The target was DNA-(apurinic or apyrimidinic site) lyase from Planctomycetia.

Target sequence: MPEGHKTHFLARQHTDWFAGQSLKVTSPQGRFRGDARKVSGRVMDRCEAIGKHLFYHFENDRLIHVHLGRYGKYRMHSTPPPAPVGLVRMRWVGQTWSLDLNGPTTCRVIDRQTREEVIGKLGPDPLAEGSPARKKALVWETVRVSGKPIGALVLDQSVVAGVGNIFRAELFFELGLDPRTPGIELGKATFDSLWKSLVKMMRTGLKYGKIITVTAKEAGAPRATLEGRDRFRVYGKASCPRCDRSIETIEIAARKLYWCPGCQG

Starting nanobody, numbered sequentially along the chain: EVQLVESGGGVVQPGGSLRLSCVASRIPIRFNNMAWYRQTPGNQRDWLATILFGGSTEYADSVKGRFTVSRDNAKNTVYLQMNSLRPEDTALYYCRDTFYDYWGQGTLVTVSS

Predicted starting complex, target first:
């Protein structure tokens, strides 16, 4: 599942691969065809990530807005690309490389005003540019007055952008924090620890291009070698690595949360 | 089809050096995570080195200080410079794209007196 580390990783890749190029943009499946015509043949200047959203800036103030959702997937090819595989929503053909996108929840051409409306509804993104102190303060101001559980608040993209279900589970386990704790009851010291851990986890995820929450010592192996569930402490695990109790699930904000009741309850 | 093709293997005496290359086709290696592994007969593949998209490198303890991973984005190629080679470095050497999970076919390195 793509979270903010993935969108920021893709934004850097796609900026490097395609910026400054005129792109042929099409929709092999057809659903994006009308929008593709608005940008095809135009220069793409950069890609930016904000939370789980990707914005591709084209000349003439048009942007492609992508949200991958659960199933959105990019495939890269040398130019010329092969025949499309599956239902390709958006295809780019650049000078050296080509790009296919399958299965996004959002893929549309927007203007700058629509981008501002989208990002105006988002909380701070820990990985985006901007003052770290200001980002922390804005999130704290929302958390400290909220009656909602902290497990719901960190998934709320209007509170903090780019956190999904894996970061949520791993964060609360690291802190030994009960995810049902209301924001108003959290306290500043606990929030400071939460924020520090969250930023560190997300930066590590970006560095490796995948979420890794265990240390090399915990895993008995270098972080670069870790795959699958070996990257995690609690997410998708049967047993708690700290106390050996069964990992349980609870539903918070309509999403399953893996947690250890012994360590966090 | 995506291919990673390793080359530069051969026979070398202990203390010698080799430079392995991994040429990628139909997938860019620029701003991507690439790794080197090796395998001896009857054993699992052992991780040796990774170069991350940002340029940071990591090495297995067994090769740290002797091996250097690098990349040439213009040639779509990853390198493994191997110095101070030992008989225990004899293996089939593979490169891997750790993000898209593609593997090469391997290149053989033999270190013998």
């Amino acid at each position: 599942m793509p979270e903010g580390h993935k969108t920021h990783f893709l934004a850097r890749q796609h900026t490097d691969w395609f910026a400054g190029q005129s792109l042929k943009v099409t929709s092999p499946q057809g659903r994006f065809r009308g929008d593709a015509r608005k940008v095809s043949g135009r220069v793409m200047d950069r890609c930016e990530a904000i939370g789980k959203h990707l914005f591709y800036h084209f000349e003439n103030d048009r942007l492609i807005h992508v949200h991958l959702g659960r199933y959105g997937k990019y495939r890269m090819h040398s130019t010329p690309p092969p025949a499309p595989v599956g239902l390709v929503r958006m295809r780019w053909v650049g000078q050296t490389w080509s790009l296919d996108l399958n299965g996004p929840t959002t893929c549309r051409v927007i203007d700058r005003q629509t981008r501002e409306e989208v990002i105006g509804k988002l909380g701070p993104d820990p990985l985006a540019e901007g003052s770290p102190a200001r980002k922390k303060a804005l999130v704290w101001e929302t958390v400290r007055v909220s009656g909602k559980p902290i497990g719901a608040l960190v998934l709320d993209q209007s509170v903090v952008a780019g956190v999904g279900n894996i970061f949520r589970a791993e964060l609360f386990f690291e802190l030994g924090l009960d995810p049902r704790t209301p924001g108003i009851e959290l306290g500043k010291a606990t929030f400071d620890s939460l924020w520090k851990s969250l930023v560190k986890m997300m930066r590590t995820g970006l560095k490796y291009g995948k979420i890794i929450t265990v240390t090399a010592k915990e895993a008995g192996a270098p972080r670069a070698t870790l795959e699958g569930r070996d990257r995690f402490r609690v997410y998708g695990k049967a047993s708690c690595p700290r106390c050996d109790r069964s990992i349980e699930t609870i539903e918070i904000a309509a999403r399953k949360l893996y947690w250890c009741p012994g360590c966090q309850g | 089809e995506v291919q990673l093709v390793e080359s530069g293997g051969g026979v070398v005496q202990p203390g010698g050096s080799l430079r392995l290359s991994c040429v990628a086709s139909r997938i860019p290696i620029r701003f991507n995570n690439m790794a080197w592994y090796r395998q001896t007969p009857g054993n699992q593949r052992d991780w040796l080195a990774t170069i991350l998209f940002g340029g940071s490198t990591e090495y297995a303890d067994s090769v740290k200080g002797r091996f250097t991973v690098s990349r040439d984005n213009a040639k779509n190629t990853v390198y493994l410079q191997m110095n101070s080679l030992r008989p225990e470095d004899t293996a089939l050497y593979y490169c891997r794209d750790t993000f898209y999970d593609y593997w090469g076919q391997g290149t053989l390195v033999t270190v013998s007196s």

All structures and effects on binding described here came from computational prediction, with nothing measured.

The first candidate combined L52E and E58S in the nanobody's CDR2. L52 lay against target K207 and Y208, and E58 both touched and hydrogen-bonded to Y208. The pair seemed to hurt predicted binding, and the model could no longer place the nanobody reliably. Putting a charge at a hydrophobic contact and shortening a hydrogen-bond partner could each have weakened the hold on Y208.

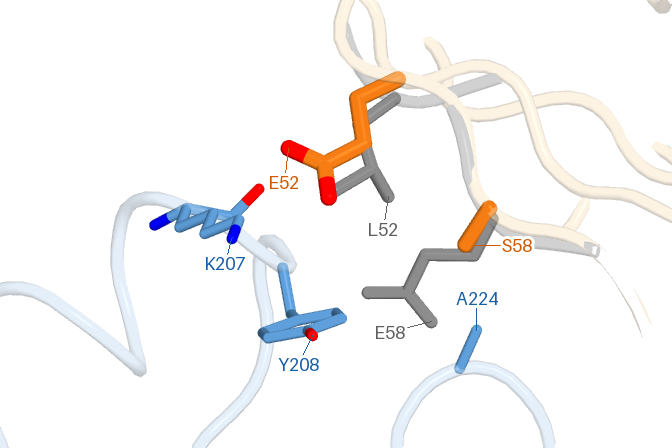
L52E and E58S laid onto the parent's pose near target K207, Y208 and A224, with old side chains gray, new ones orange and target residues blue. The close-ups each come from a single predicted structure, whose polar contacts are dashed; the text goes by what most predictions agree on, which may be fewer bonds.

The next paired F53V in CDR2 with Y100D in CDR3. F53 rested on target F9, L206 and K207, while Y100 grazed Q13, W17, Y74 and M76. As far as predicted binding went, this was detrimental, and the pose became uncertain. Both replacements removed aromatic rings from largely hydrophobic surroundings, so either could have been responsible.

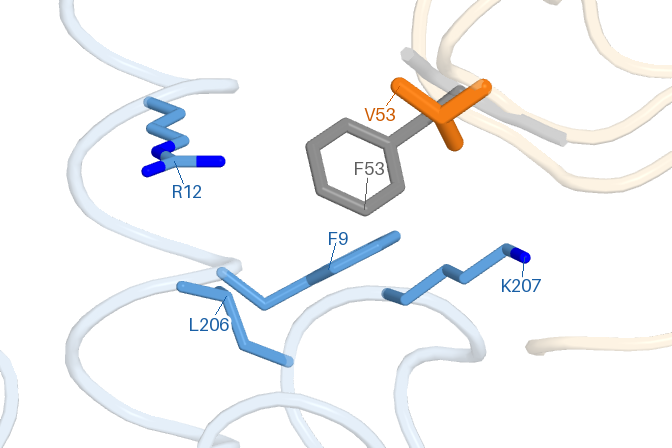
F53V beside target F9, R12, L206 and K207.

E58F and F99Y altered the nanobody's hydrogen-bond partner for Y208 and the CDR3 ring that sat against K6 and F9 on a target helix. Basically, they pushed predicted binding downward, leaving no trustworthy complex. Phenylalanine could not keep the hydrogen bond, and tyrosine's hydroxyl may have been awkward to bury.

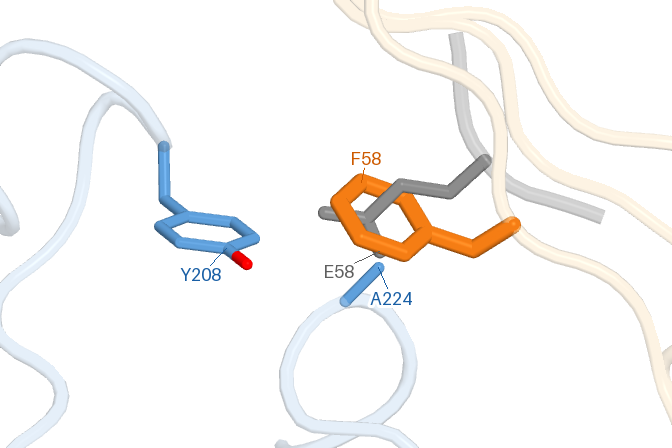
E58F beside target Y208 and A224.

In CDR1, I27F came with R30Y. I27 only brushed target W97, but R30 made a salt bridge to D16 and a backbone hydrogen bond to W17. When binding was modelled, the combination hurt, and no dependable pose emerged. Losing the charge opposite D16 was a plausible cause, as was the extra bulk at 27.

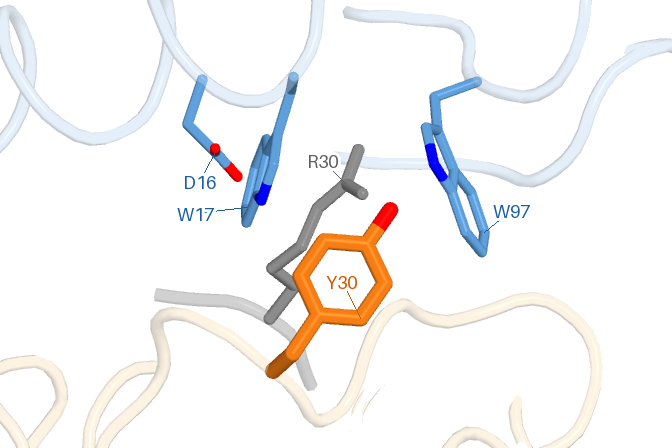
R30Y beside target D16, W17 and W97.

R30S, F53R and F99Y together changed the nanobody's partner for D16 and both of its rings against target F9. This variant was predicted to leave the nanobody less able to bind, again without a credible placement. It gave up a salt bridge and made two hydrophobic contacts more polar, so I could not single out a cause.

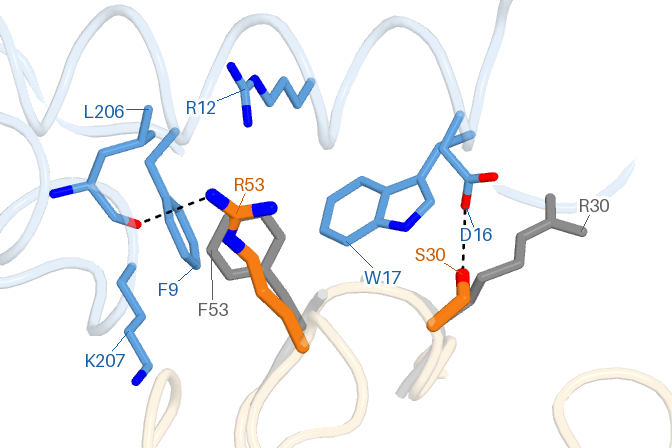
F53R and R30S among target F9, R12, D16, W17, L206 and K207.

Another candidate carried R26K and I29V in CDR1 and S56D in CDR2. R26 hydrogen-bonded to S78 on a target strand, I29 had no persistent contact, and S56 just reached K207. Against the target, the computed result was a gain in affinity, and this became the parent. K26 still touched S78 without the hydrogen bond, V29 stayed uninvolved, and D56 formed a salt bridge with K207. That charge pair was the likeliest explanation, though it was not tested alone.

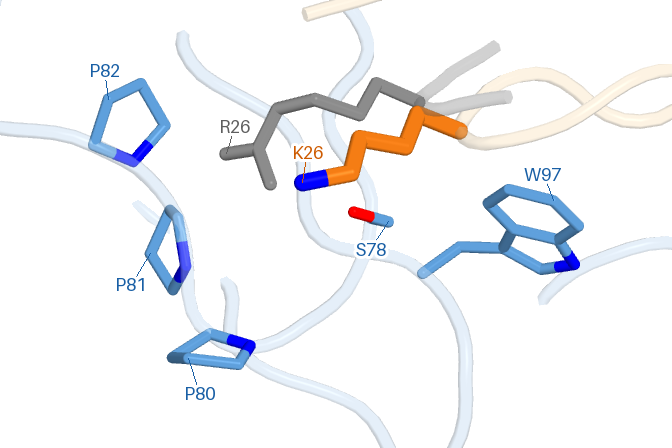
R26K beside target S78, P80, P81, P82 and W97.

On this parent, I27L changed the light contact with target W97, and R96E reversed the CDR3 charge that paired with target E227. The replacements seemed to harm modelled binding. L27 skimmed W97 much as before, whereas E96 had no lasting contact, which pointed to the broken salt bridge.

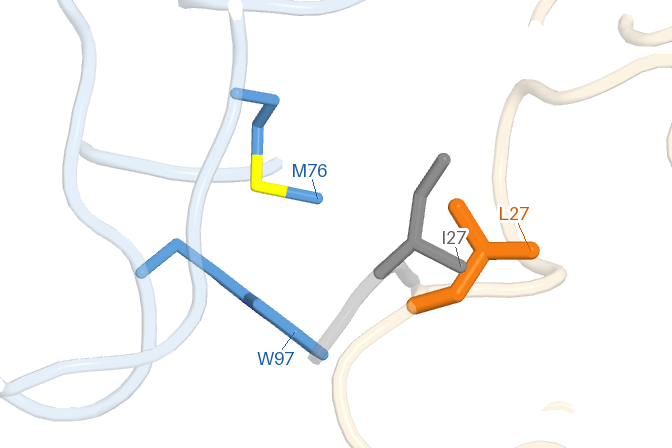
I27L beside target M76 and W97.

L52I alone moved a methyl group on the side chain lying against target K207 and Y208. For predicted binding it was severely detrimental, and the model lost the pose. Since leucine and isoleucine are the same size, I inferred that shape mattered: branching next to the backbone may have crowded the loop or spoiled the fit.

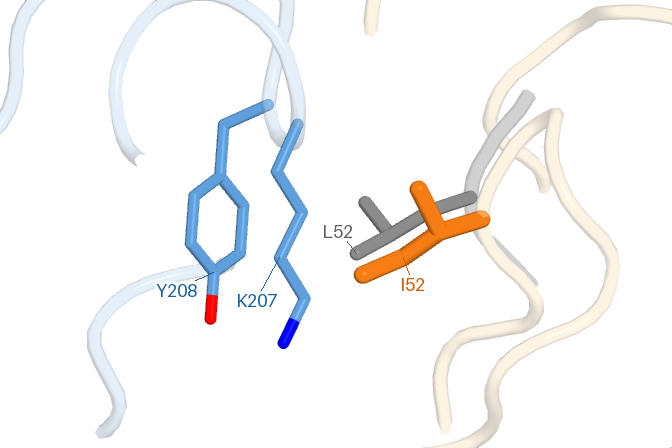
L52I beside target K207 and Y208.

N33R in CDR1 was then combined with E58A. N33 hydrogen-bonded to the backbone of target Y208, while E58 bonded to Y208 and, in this parent, the backbone of A224. Together they drove predicted binding sharply downward, with no reliable complex. Alanine could not make those bonds, and arginine was probably too long to stand in for asparagine.

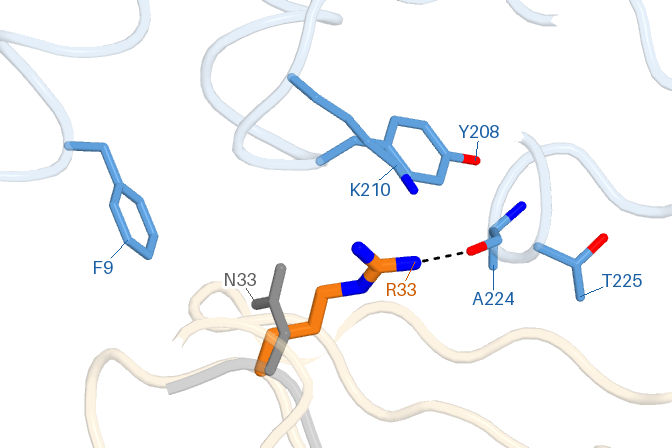
N33R among target F9, Y208, K210, A224 and T225.

F31N replaced a CDR1 ring that lay across target R12, Q13 and D16, with a backbone hydrogen bond to Q13. It helped computed binding and was carried forward. N31 kept the backbone bond and added a hydrogen bond to D16. Nearby, R30 gained a bond to the D16 backbone, N32 bonded to Q13, and I27 settled against W17, although the nanobody lost some packing with S78, L206 and A224. A small amide apparently suited this polar helix face better than a ring.

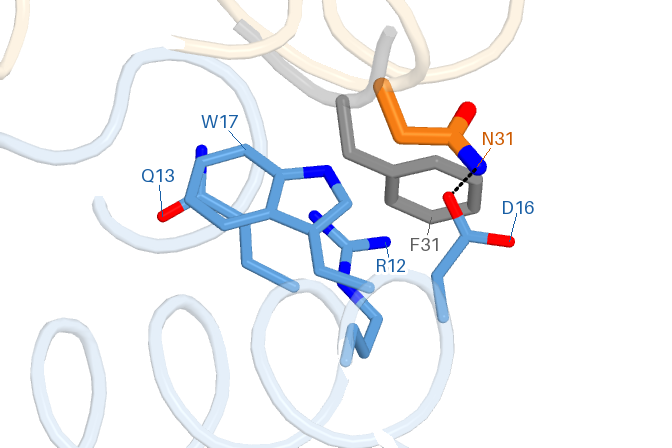
F31N beside target R12, Q13, D16 and W17.

R30K kept the positive charge at a position now tied to both the side chain and backbone of target D16. It was predicted to leave the nanobody less able to bind. Lysine retained the salt bridge and the backbone bond to W17 but missed the bond to the D16 backbone. Charge alone seemed insufficient, perhaps because arginine offers more hydrogen-bond donors.

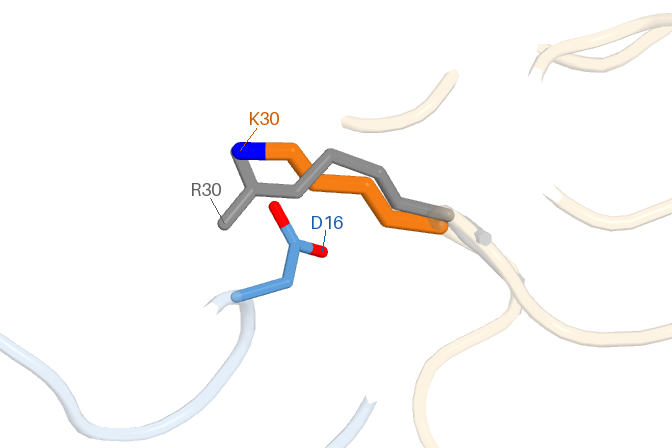
R30K beside target D16.

The following candidate joined N32M, L52G and D56G. N32 bonded to target Q13 and touched W17, L52 covered K207 and Y208, and D56 by now only grazed K207. The prediction was a large loss in affinity, with no settled pose. Methionine gave up the amide's hydrogen bonding, while the glycines stripped away side chains and may have loosened CDR2.

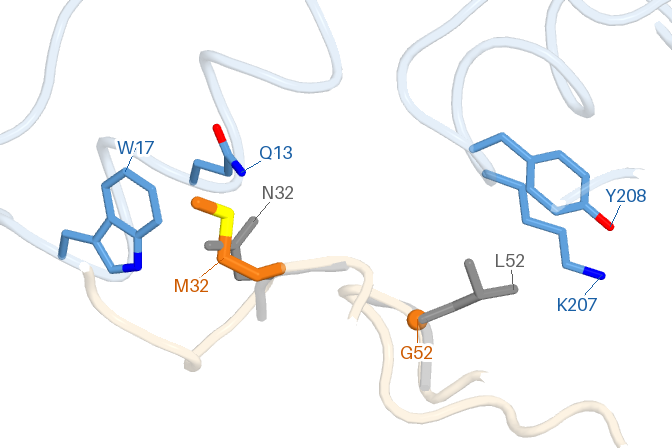
N32M and L52G near target Q13, W17, K207 and Y208.

R30L, D56L and F99L put leucines at the salt bridge to target D16, the light contact with K207, and the ring now nestled among K6, F9, L10 and G209. They seemed to hurt predicted binding badly. L30 touched D16 and W17 without the salt bridge, L56 leaned on K207, and L99 reached only F9. Elsewhere, N31 and F53 gained some packing, but I27 left W17 and M76, and N32 lost its bond to Q13. Generic hydrophobic contact probably could not replace a charge pair and a well-seated ring.

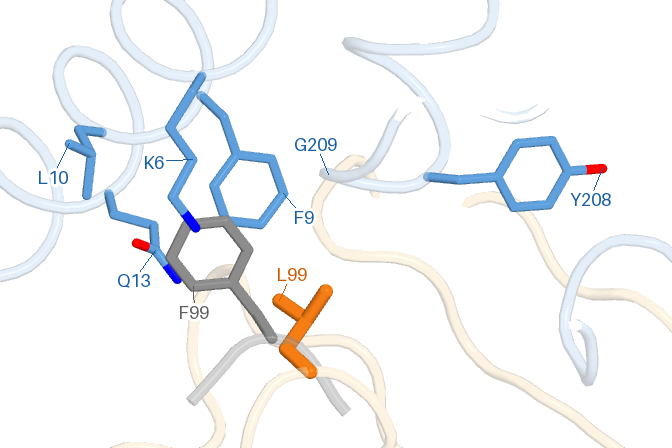
F99L among target K6, F9, L10, Q13, Y208 and G209.

K26S was paired with T98E in CDR3. K26 only skirted target M76, H77, S78 and W97, and T98 had no consistent partner. As far as predicted binding went, this was strongly beneficial, and it became the parent. S26 made a backbone-to-backbone hydrogen bond with H77, and E98 formed a salt bridge with K210 in a target loop, despite lying near the like-charged E227. D56 regained its bridge to K207, T50 returned to A224, and E58 bonded to the R223 backbone. The smaller serine may have let CDR1 approach the strand while glutamate added an anchor, but their shares could not be separated.

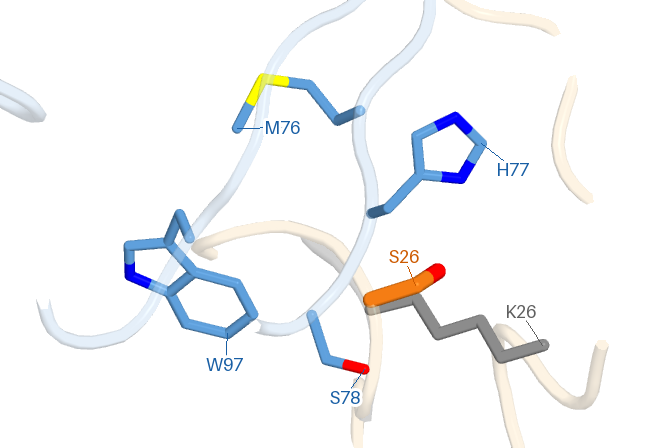
K26S beside target M76, H77, S78 and W97.

N32Y and N33V changed adjacent CDR1 asparagines, the first engaging target Q13 and W17, the second touching F9 and bonding to the Y208 backbone. Basically, predicted binding fell steeply, and the placement became unreliable. Neither a bulky ring nor a branched hydrocarbon was likely to reproduce those short amide hydrogen bonds.

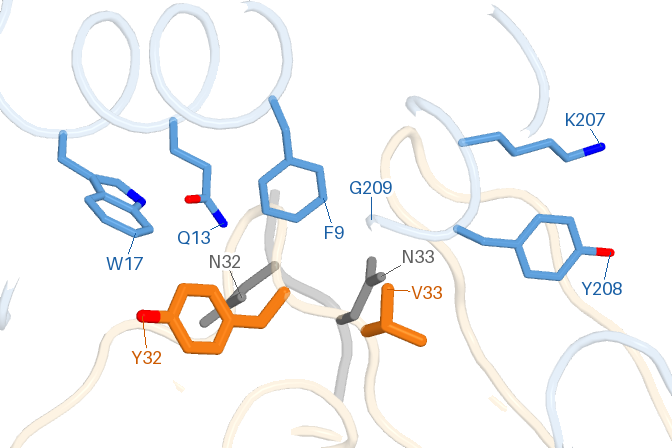
N32Y and N33V among target F9, Q13, W17, K207, Y208 and G209.

L52W enlarged the nanobody's contact with target K207 and Y208. Binding was modelled, and the replacement hurt. W52 kept both partners and reached A224, but T50 lost A224, D56 lost its salt bridge to K207, and framework Y37 lost a hydrogen bond to E227. The larger ring seemed to win contact at its neighbors' expense, again suggesting a space shaped for leucine.

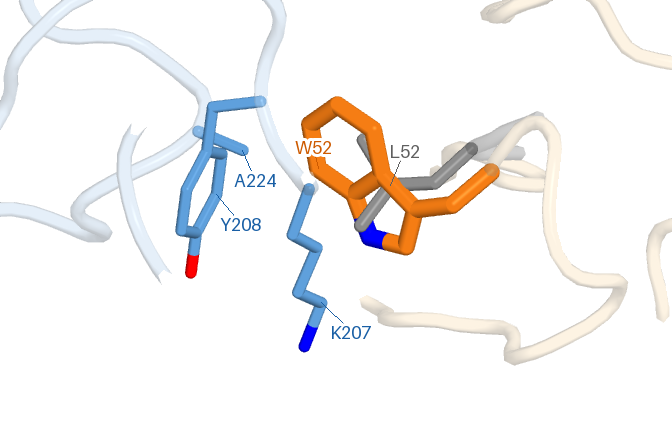
L52W beside target K207, Y208 and A224.

The best design overall was therefore the parent carrying R26S, I29V, F31N, S56D and T98E relative to the start. It was predicted to bind far better than the original, with a confidently modelled interface.

Final sequence: EVQLVESGGGVVQPGGSLRLSCVASSIPVRNNNMAWYRQTPGNQRDWLATILFGGDTEYADSVKGRFTVSRDNAKNTVYLQMNSLRPEDTALYYCRDEFYDYWGQGTLVTVSS

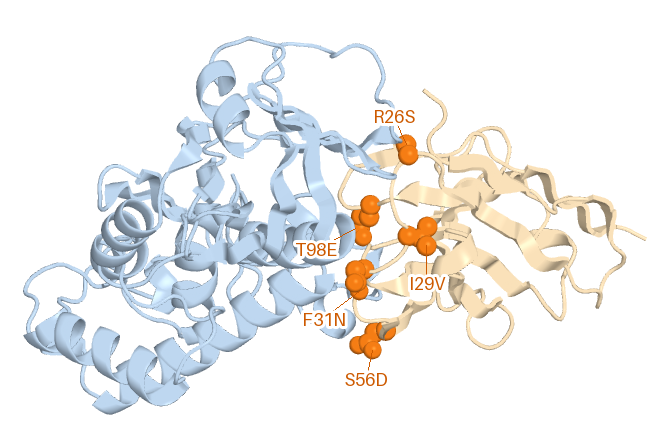
The final complex, with the target pale blue, the nanobody pale orange and side chains that differ from the start as orange spheres.

Against the target helix bearing Q13, D16 and W17, the predictions favored precise hydrogen bonding from CDR1: arginine at 30 and asparagine at 31. They also supported keeping N32 for Q13 and N33 for the Y208 backbone, though those were changed only in combination. Around target K207 and Y208 they favored leucine at 52, with E58 supplying hydrogen bonds. The preferred design held F53 and F99 against target F9, Y100 near W17, Y74 and M76, and a small serine at 26 beside the H77 strand. Its charges were complementary, with nanobody D56, R96 and E98 facing target K207, E227 and K210, respectively.

The predictions argued most directly against reshaping or enlarging L52, substituting even lysine for R30, or leaving phenylalanine at 31. Less directly, they discouraged reversing the charge at 96, removing the aromatic contacts, or trading the hydrogen-bonding side chains at 32, 33 and 58 for hydrophobic ones.